Redesigning a minibinder for an acyl carrier protein

The binder covers a helical face of an acyl carrier protein from Kitasatospora, along with neighboring loops. Leucine, isoleucine and valine form a hydrophobic strip there, bordered by polar and acidic side chains.

Target sequence: MSDTYERLAALLVEKFDTGPATLNDQTTFAELDFDSLAIIELFVTIQEQWHVPLDDAQAQTDLTLGQLVSLVDRFDVDDPTR

Starting binder, 68 residues: SRKEEEKAGLIELIERLIEEYPSLSPEEQKIAKETARAYFAALGELVGPNNLEVLSYQKTFVLVVQAN

The predicted pose of the binder on its target:
């Protein structure tokens, strides 16, 4: 598991009331019952709290957790594990 | 076309909701969030869930909610 994945999983549990069981990199946000508004809220939270300039056009409910991790990892400005 | 008229009507409702949101009470704000979800769902069915104009309105609403 990447550090970004663990960070995302923690955010989902803490702020989006997501159960931690059965999360994996292939889980879609639709499977977590996110609607289109909830995924935009997640993107804004990551942009503001992690200072990662995610492209809002990628905020789709069929996005997987692994895909979001990959999008975040493309911005390695403040990632100490790189 | 009828589809474009329905789209314009939904956008007008969304725009009013965005404009009014900061002046709503906390109870009214809870209702407004549920109402917005319904409007965005209807708009997504009409023009597609990944339409960029819809996305722009969704982000504007989220930013207004987070500021208030």
């Amino acid at each position: 598991m990447s550090d970004t994945y663990e960070r995302l999983a923690a955010l989902l549990v803490e702020k989006f009331d997501t159960g931690p069981a059965t999360l994996n990199d292939q889980t879609t946000f639709a499977e977590l019952d996110f609607d289109s508004l909830a995924i935009i809220e997640l993107f804004v939270t990551i942009q503001e709290q992690w200072h990662v300039p995610l492209d809002d056009a990628q905020a789709q409910t069929d996005l997987t957790l692994g895909q979001l991790v990959s999008l975040v990892d493309r911005f390695d400005v403040d990632d100490p594990t790189r | 076309s009828r589809k474009e008229e329905e789209k314009a009507g939904l956008i007008e409702l969304i725009e009013r909701l965005i404009e009014e949101y900061p002046s709503l009470s906390p109870e009214e704000q809870k209702i407004a969030k549920e109402t917005a979800r319904a409007y965005f769902a209807a708009l997504g069915e009409l023009v597609g869930p990944n339409n960029l104009e819809v996305l722009s309105y969704q982000k504007t609403f989220v930013l207004v909610v987070q500021a208030n």

The structures and binding outcomes described here all come from computational prediction, not from measurement. At the start, the binder meets the target through helices 2 and 3 and the loop between them. Each trial mutates the best design so far, called the parent, and is compared with it.

If I introduce R37T and K59L, does predicted binding go down? Yes, it drops sharply. In the parent, Arg37 on helix 2 forms a salt bridge with target Asp35, and Lys59 on helix 3 forms another with target Asp56. Both mutations remove a positive charge facing an acidic surface, a plausible cost, but the variant cannot be placed reliably enough to show its contacts. The parent stays.

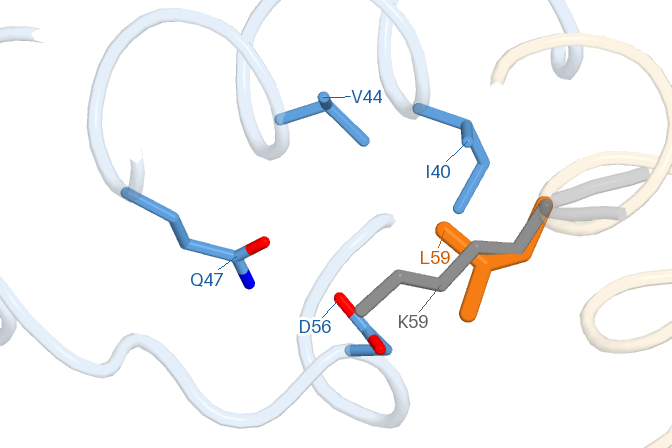
K59L overlaid on the parent's pose, with the old side chain gray, the new one orange, and target Ile40, Val44, Gln47 and Asp56 blue. In every panel, a dashed line is a polar contact in that particular model; a bond that most other predictions lack is treated as absent in the text.

True or false: F40L, L55N, F61W and Q66M are predicted to favor binding? False; they strongly disfavor it. The parent's Phe40 and Phe61 rest on target Leu37 and its Leu55 on target Ile40, while its Gln66 only grazes the surface. No dependable pose emerges for the variant. Polar asparagine may suit the hydrophobic strip poorly, though any of the four could contribute.

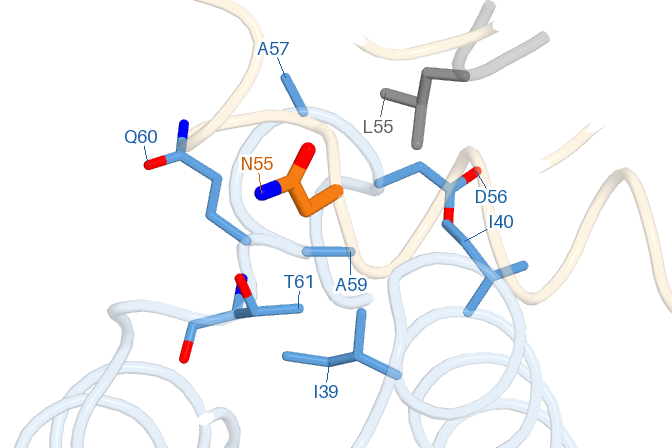
L55N overlaid on the parent's pose, near target Ile39, Ile40 and Asp56.

How would you characterize the predicted outcome of N50E and K59V? Binding is about unchanged. In the binder's loop, Asn50 lies against target Gln60, which the new glutamate scarcely reaches. Binder Val59 gives up the lysine's salt bridge and its hydrogen bond to target Gln47, but sits against target Ile40 and Asp56. That packing may offset the losses. Neither mutation is kept.

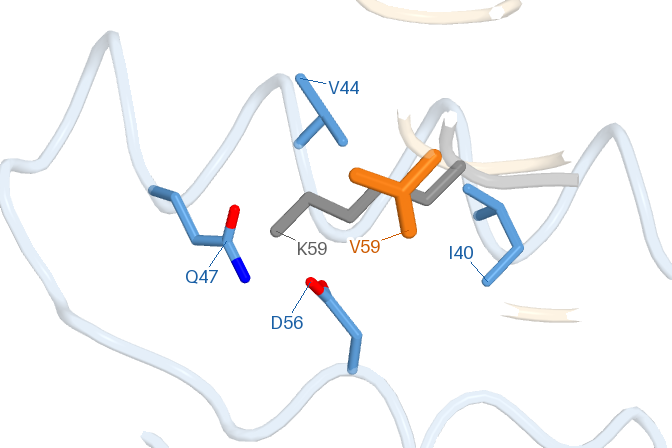
K59V with target Ile40, Val44, Gln47 and Asp56.

What do R37Q, L52I, L55A and Q58D do to predicted affinity? They lower it greatly. The variant has no reliable placement, so explanations must draw on the parent. Binder Gln37 cannot keep the salt bridge to target Asp35, binder Ala55 offers target Ile40 less surface, and binder Asp58 puts a charge where glutamine touches target Ser36 and Leu37.

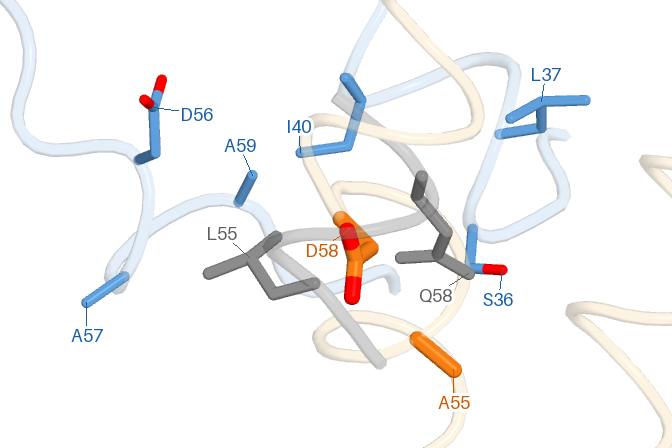
L55A and Q58D overlaid on the parent's pose, near target Ser36, Leu37 and Ile40.

Do R37M and F61Y weaken or strengthen predicted binding? They weaken it. Binder Met37 only brushes target Asp35 and Leu37, losing the arginine's salt bridge and packing. Binder Tyr61 meets target Leu37 as the phenylalanine does, but neighboring Val62 loses that contact. Looser coverage of this leucine may contribute, and the starting design remains the parent.

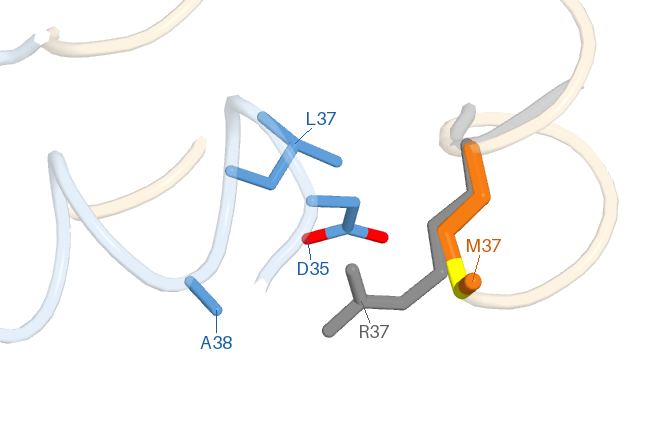
R37M with target Asp35, Leu37 and Ala38.

If I introduce I31E, L52P, Q58A and Q66R, does predicted binding go down? No, it goes up. On helix 3, Arg66 replaces a glancing glutamine, lying against target Val44 and forming a salt bridge with target Glu48. Arginine's long stem and charged tip suit such a boundary between hydrophobic and acidic residues. Binder Ala58 loses a hydrogen bond to target Ser36 but adds packing against target Ile40. Binder Glu31 and Pro52 make no lasting contact.

Elsewhere, the backbone of binder Pro49 gains a hydrogen bond to target Ser36, and binder Asn50 bonds to target Thr61, while binder Arg37 loses its salt bridge. No single mutation can take the credit, and all four enter the new parent.

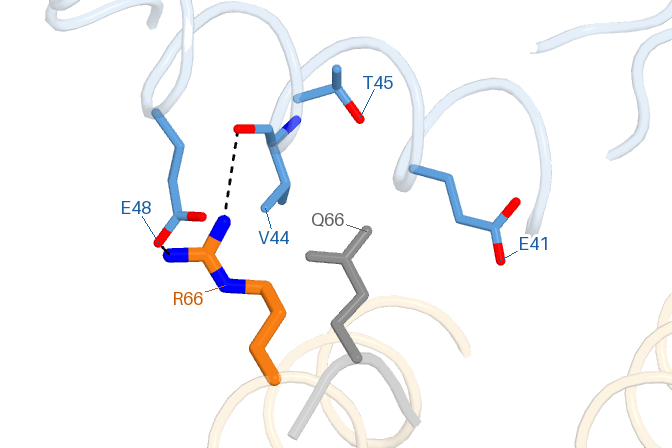
Q66R with target Glu41, Val44, Thr45 and Glu48.

True or false: relative to this parent, I11L and L13E are expected to favor binding? True. Both lie on helix 1, with no persistent target contact before or after. Binder Pro49 gains packing against target Asp35, which suggests an indirect effect, though the contacts do not reveal how it arises. Both mutations carry forward.

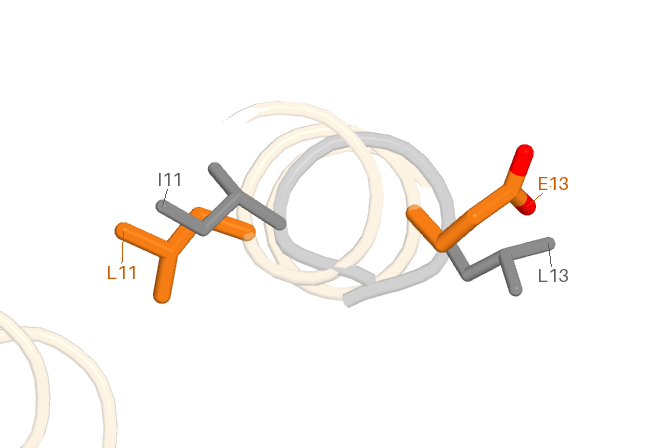
I11L and L13E, with no target residue near enough to draw.

What is the computed binding outcome of A58W and K59T? Severely impaired binding. Binder Trp58 reaches target Glu41 and hydrogen bonds to the backbone of target Leu37, but loses the alanine's contact with target Ser36. Binder Thr59 trades the salt bridge to target Asp56 for a hydrogen bond. The binder's loop also loses contacts with target Asp35 and Thr61, perhaps because the bulky ring changes how the binder sits.

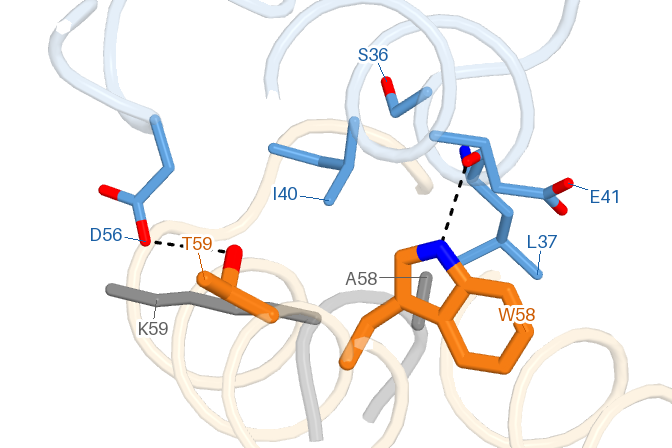
A58W and K59T with target Ser36, Leu37, Ile40, Glu41 and Asp56.

What do F40K and A58F do to modeled affinity? They lower it. On helix 2, Lys40 meets target Ser36 and Ile40 instead of Leu37. Binder Phe58 only skims the patch where alanine fits closely. The binder shifts, and its loop exchanges several contacts for hydrogen bonds to target Gln60, which apparently do not compensate.

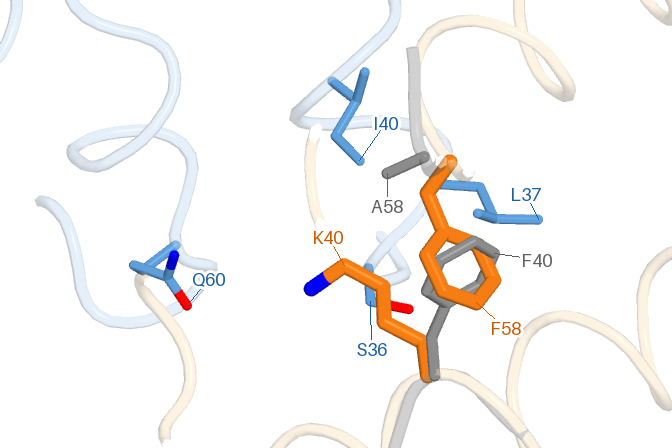
F40K and A58F near target Ser36, Leu37, Ile40 and Gln60, with the parent overlaid on the new pose.

Are L55V and R66Y predicted to weaken or strengthen binding? They weaken it substantially. Binder Val55 touches target Asp56 in place of the leucine's partners, Ser36 and Ile40. Binder Tyr66 lies against target Glu48 and Gln49, without the arginine's salt bridge or its hydrogen bond to target Thr45. Binder Pro49 loses contacts too, so the damage seems widely spread.

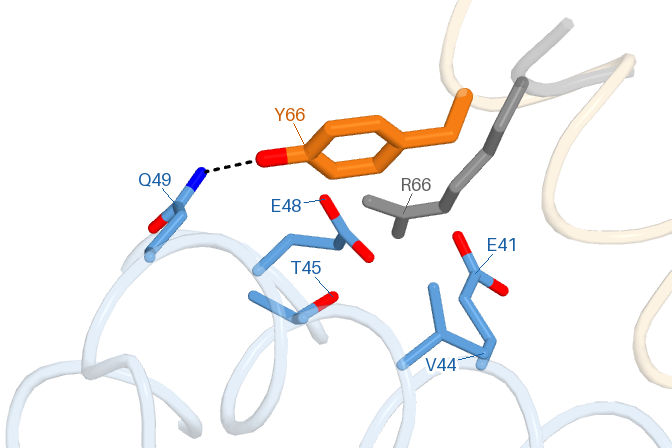
R66Y with target Val44, Thr45, Glu48 and Gln49.

If I introduce A58Y and K59Y, does modeled binding go down? Yes, it falls steeply. Two large rings replace the alanine facing target Ser36, Leu37 and Ile40 and the lysine paired with target Asp56. Crowding is a reasonable guess, but the variant's position is too uncertain to confirm it.

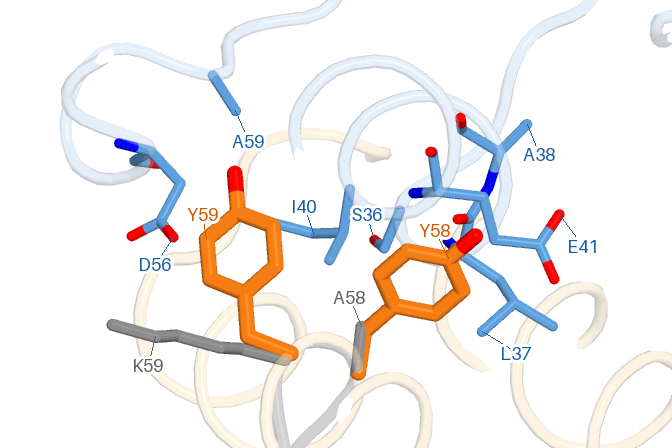
A58Y and K59Y overlaid on the parent's pose, near target Ser36, Leu37, Ile40 and Asp56.

True or false: F40H, P49L, F61Y and R66Q would favor binding in the prediction? False; they disfavor it heavily. Binder His40 and Tyr61 both meet target Leu37, but of the proline's contacts, binder Leu49 retains only a touch with target Ser36, now through packing. Neighboring Asn50 lets go of target Gln60 and Thr61. Binder Gln66 still hydrogen bonds to target Thr45 but lacks the salt bridge. These losses probably outweigh the gains.

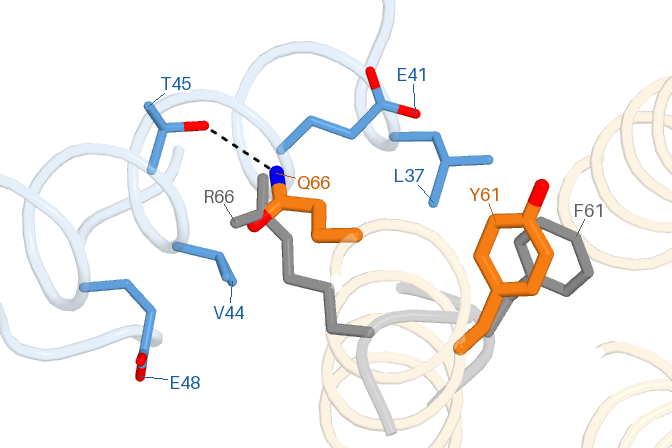
R66Q and F61Y with target Leu37, Val44, Thr45 and Glu48.

How does binding fare in the prediction with E34D, A36V, A58M and R66Q? It is impaired. The first two mutations, on helix 2, lie outside the interface. Binder Met58 keeps the alanine's partners, whereas binder Gln66 loses the pairing with target Glu48, and the loop loses some of its hold on target Asp35 and Thr61. Either the missing charge or the added bulk could be responsible.

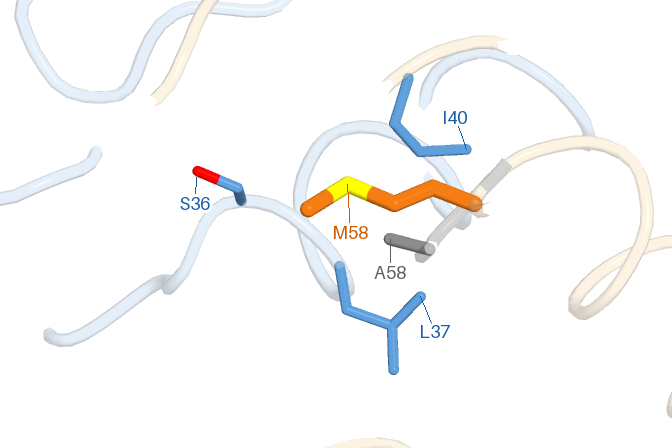
A58M with target Ser36, Leu37 and Ile40.

What do L10F, E13L, T35I and A58L do to expected affinity? They reduce it. The first three make no regular target contact, though E13L undoes an adopted mutation. Binder Leu58 still touches target Ser36, Leu37 and Ile40, but binder Phe40 leaves target Leu37, and binder Pro49 loses target Asp35 and Ser36. A larger side chain may keep its own contacts at the expense of others.

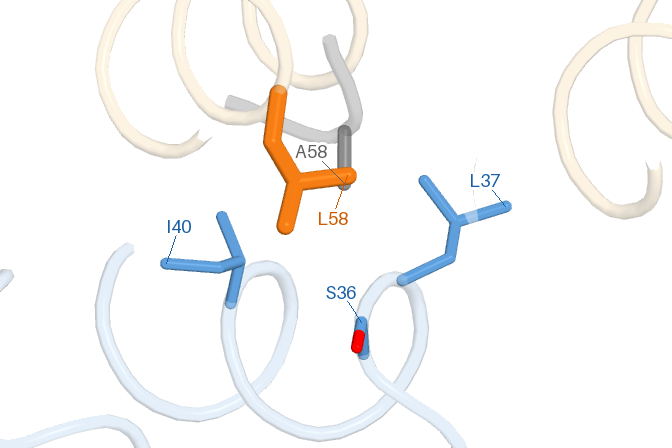
A58L with target Ser36, Leu37 and Ile40.

Do L55T and K59E weaken or strengthen computed binding? They weaken it greatly. Binder Thr55 keeps target Ile40 but loses target Ser36. Binder Glu59 puts a negative charge beside target Asp56, replacing a salt bridge with likely repulsion. Since neutral valine is tolerated here in an earlier trial, reversing the charge may cost more than removing it, although L55T could share the blame.

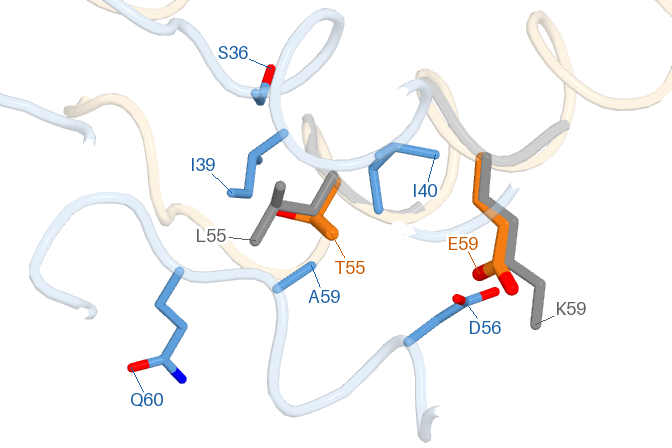
K59E and L55T with target Ser36, Ile40 and Asp56.

If I introduce P49I and L55Y, is binding expected to go down? Yes, by a wide margin. Binder Ile49 merely brushes target Ser36, without the proline's packing against target Asp35 and Thr61. Binder Tyr55 still reaches target Ile40, but the pose shifts and binder Asn50 loses its hydrogen bonds. Proline's rigid ring may help hold this loop in shape.

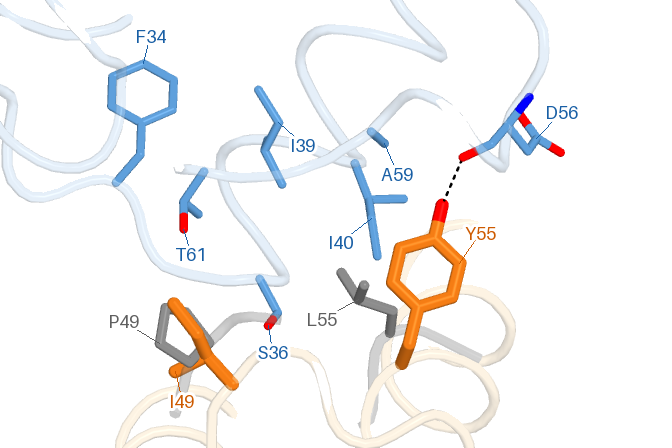
L55Y and P49I with target Ser36, Ile40 and Thr61.

True or false: L55K and R66Q are computed to favor binding? False; they strongly disfavor it. Binder Lys55 hydrogen bonds to the backbone of target Ala57 and Ala59, abandoning the leucine's place against target Ser36 and Ile40. Binder Gln66 has only a faint contact with target Val44. The new bonds seem a poor exchange for hydrophobic packing and a salt bridge, and the parent stays.

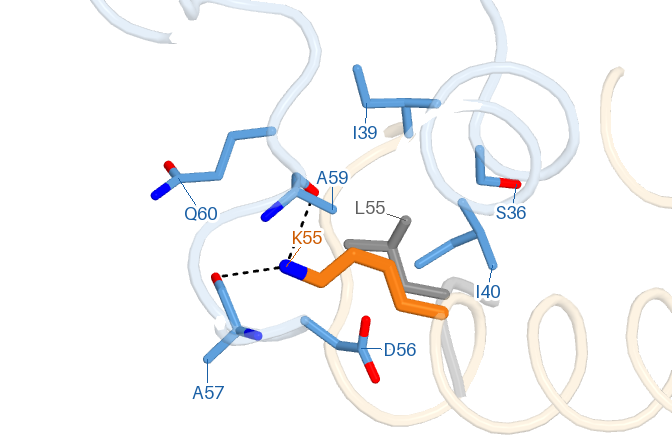
L55K with target Ser36, Ile40, Ala57 and Ala59.

What binding outcome is predicted for K33R and N51D? Improved binding. Neither binder position, 33 on helix 2 or 51 in the loop, touches the target consistently before or after, so the contacts do not explain the gain. Both mutations are kept.

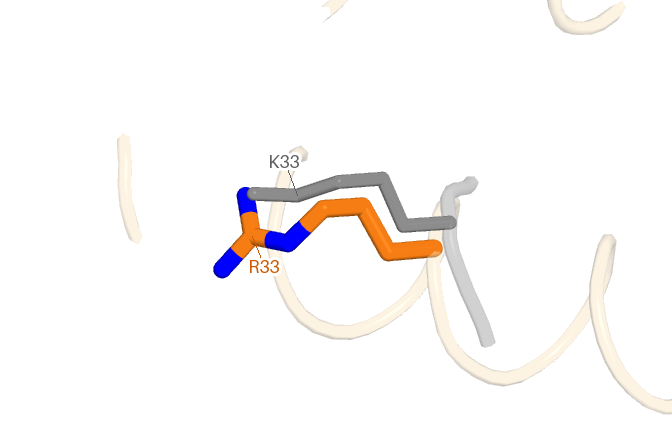
K33R, with no target residue near enough to draw.

This last variant is the best overall. It carries I11L, L13E, I31E, K33R, N51D, L52P, Q58A and Q66R, and is predicted to bind far better than the start, through a confidently modeled interface.

Final binder: SRKEEEKAGLLEEIERLIEEYPSLSPEEQKEARETARAYFAALGELVGPNDPEVLSYAKTFVLVVRAN

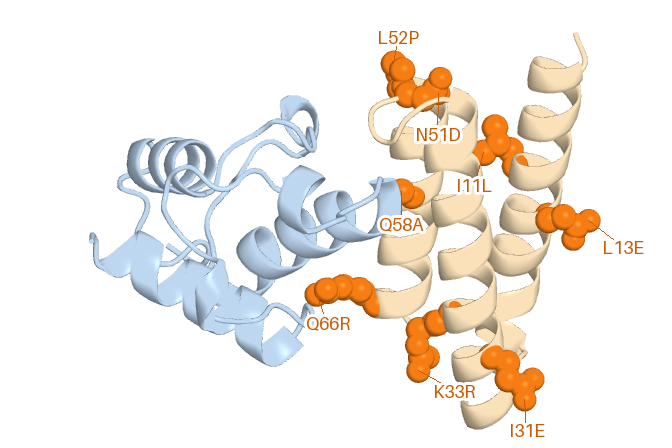
The final complex, with the target pale blue, the binder pale orange, and side chains that differ from the start as orange spheres.

So what does this target want from a binder? The predictions favor covering target Leu37, Ile40 and Val44 with hydrophobic side chains, here binder Phe40, Leu55, Val62 and a small Ala58. Binder Arg37 adds packing, and its original salt bridge appears dispensable. At the acidic border they favor long, positive side chains, with binder Lys59 facing target Asp56 and binder Arg66 facing target Glu48. In the binder's loop they favor Pro49 against target Asp35, Ser36 and Thr61, and Asn50 hydrogen bonded to that threonine.

The predictions disfavor designs that enlarge binder Ala58, replace binder Leu55 or Pro49, put an acid at binder position 59, or remove the charge of binder Arg66. Every trial combines mutations, so these preferences are inferred from patterns and are not isolated effects.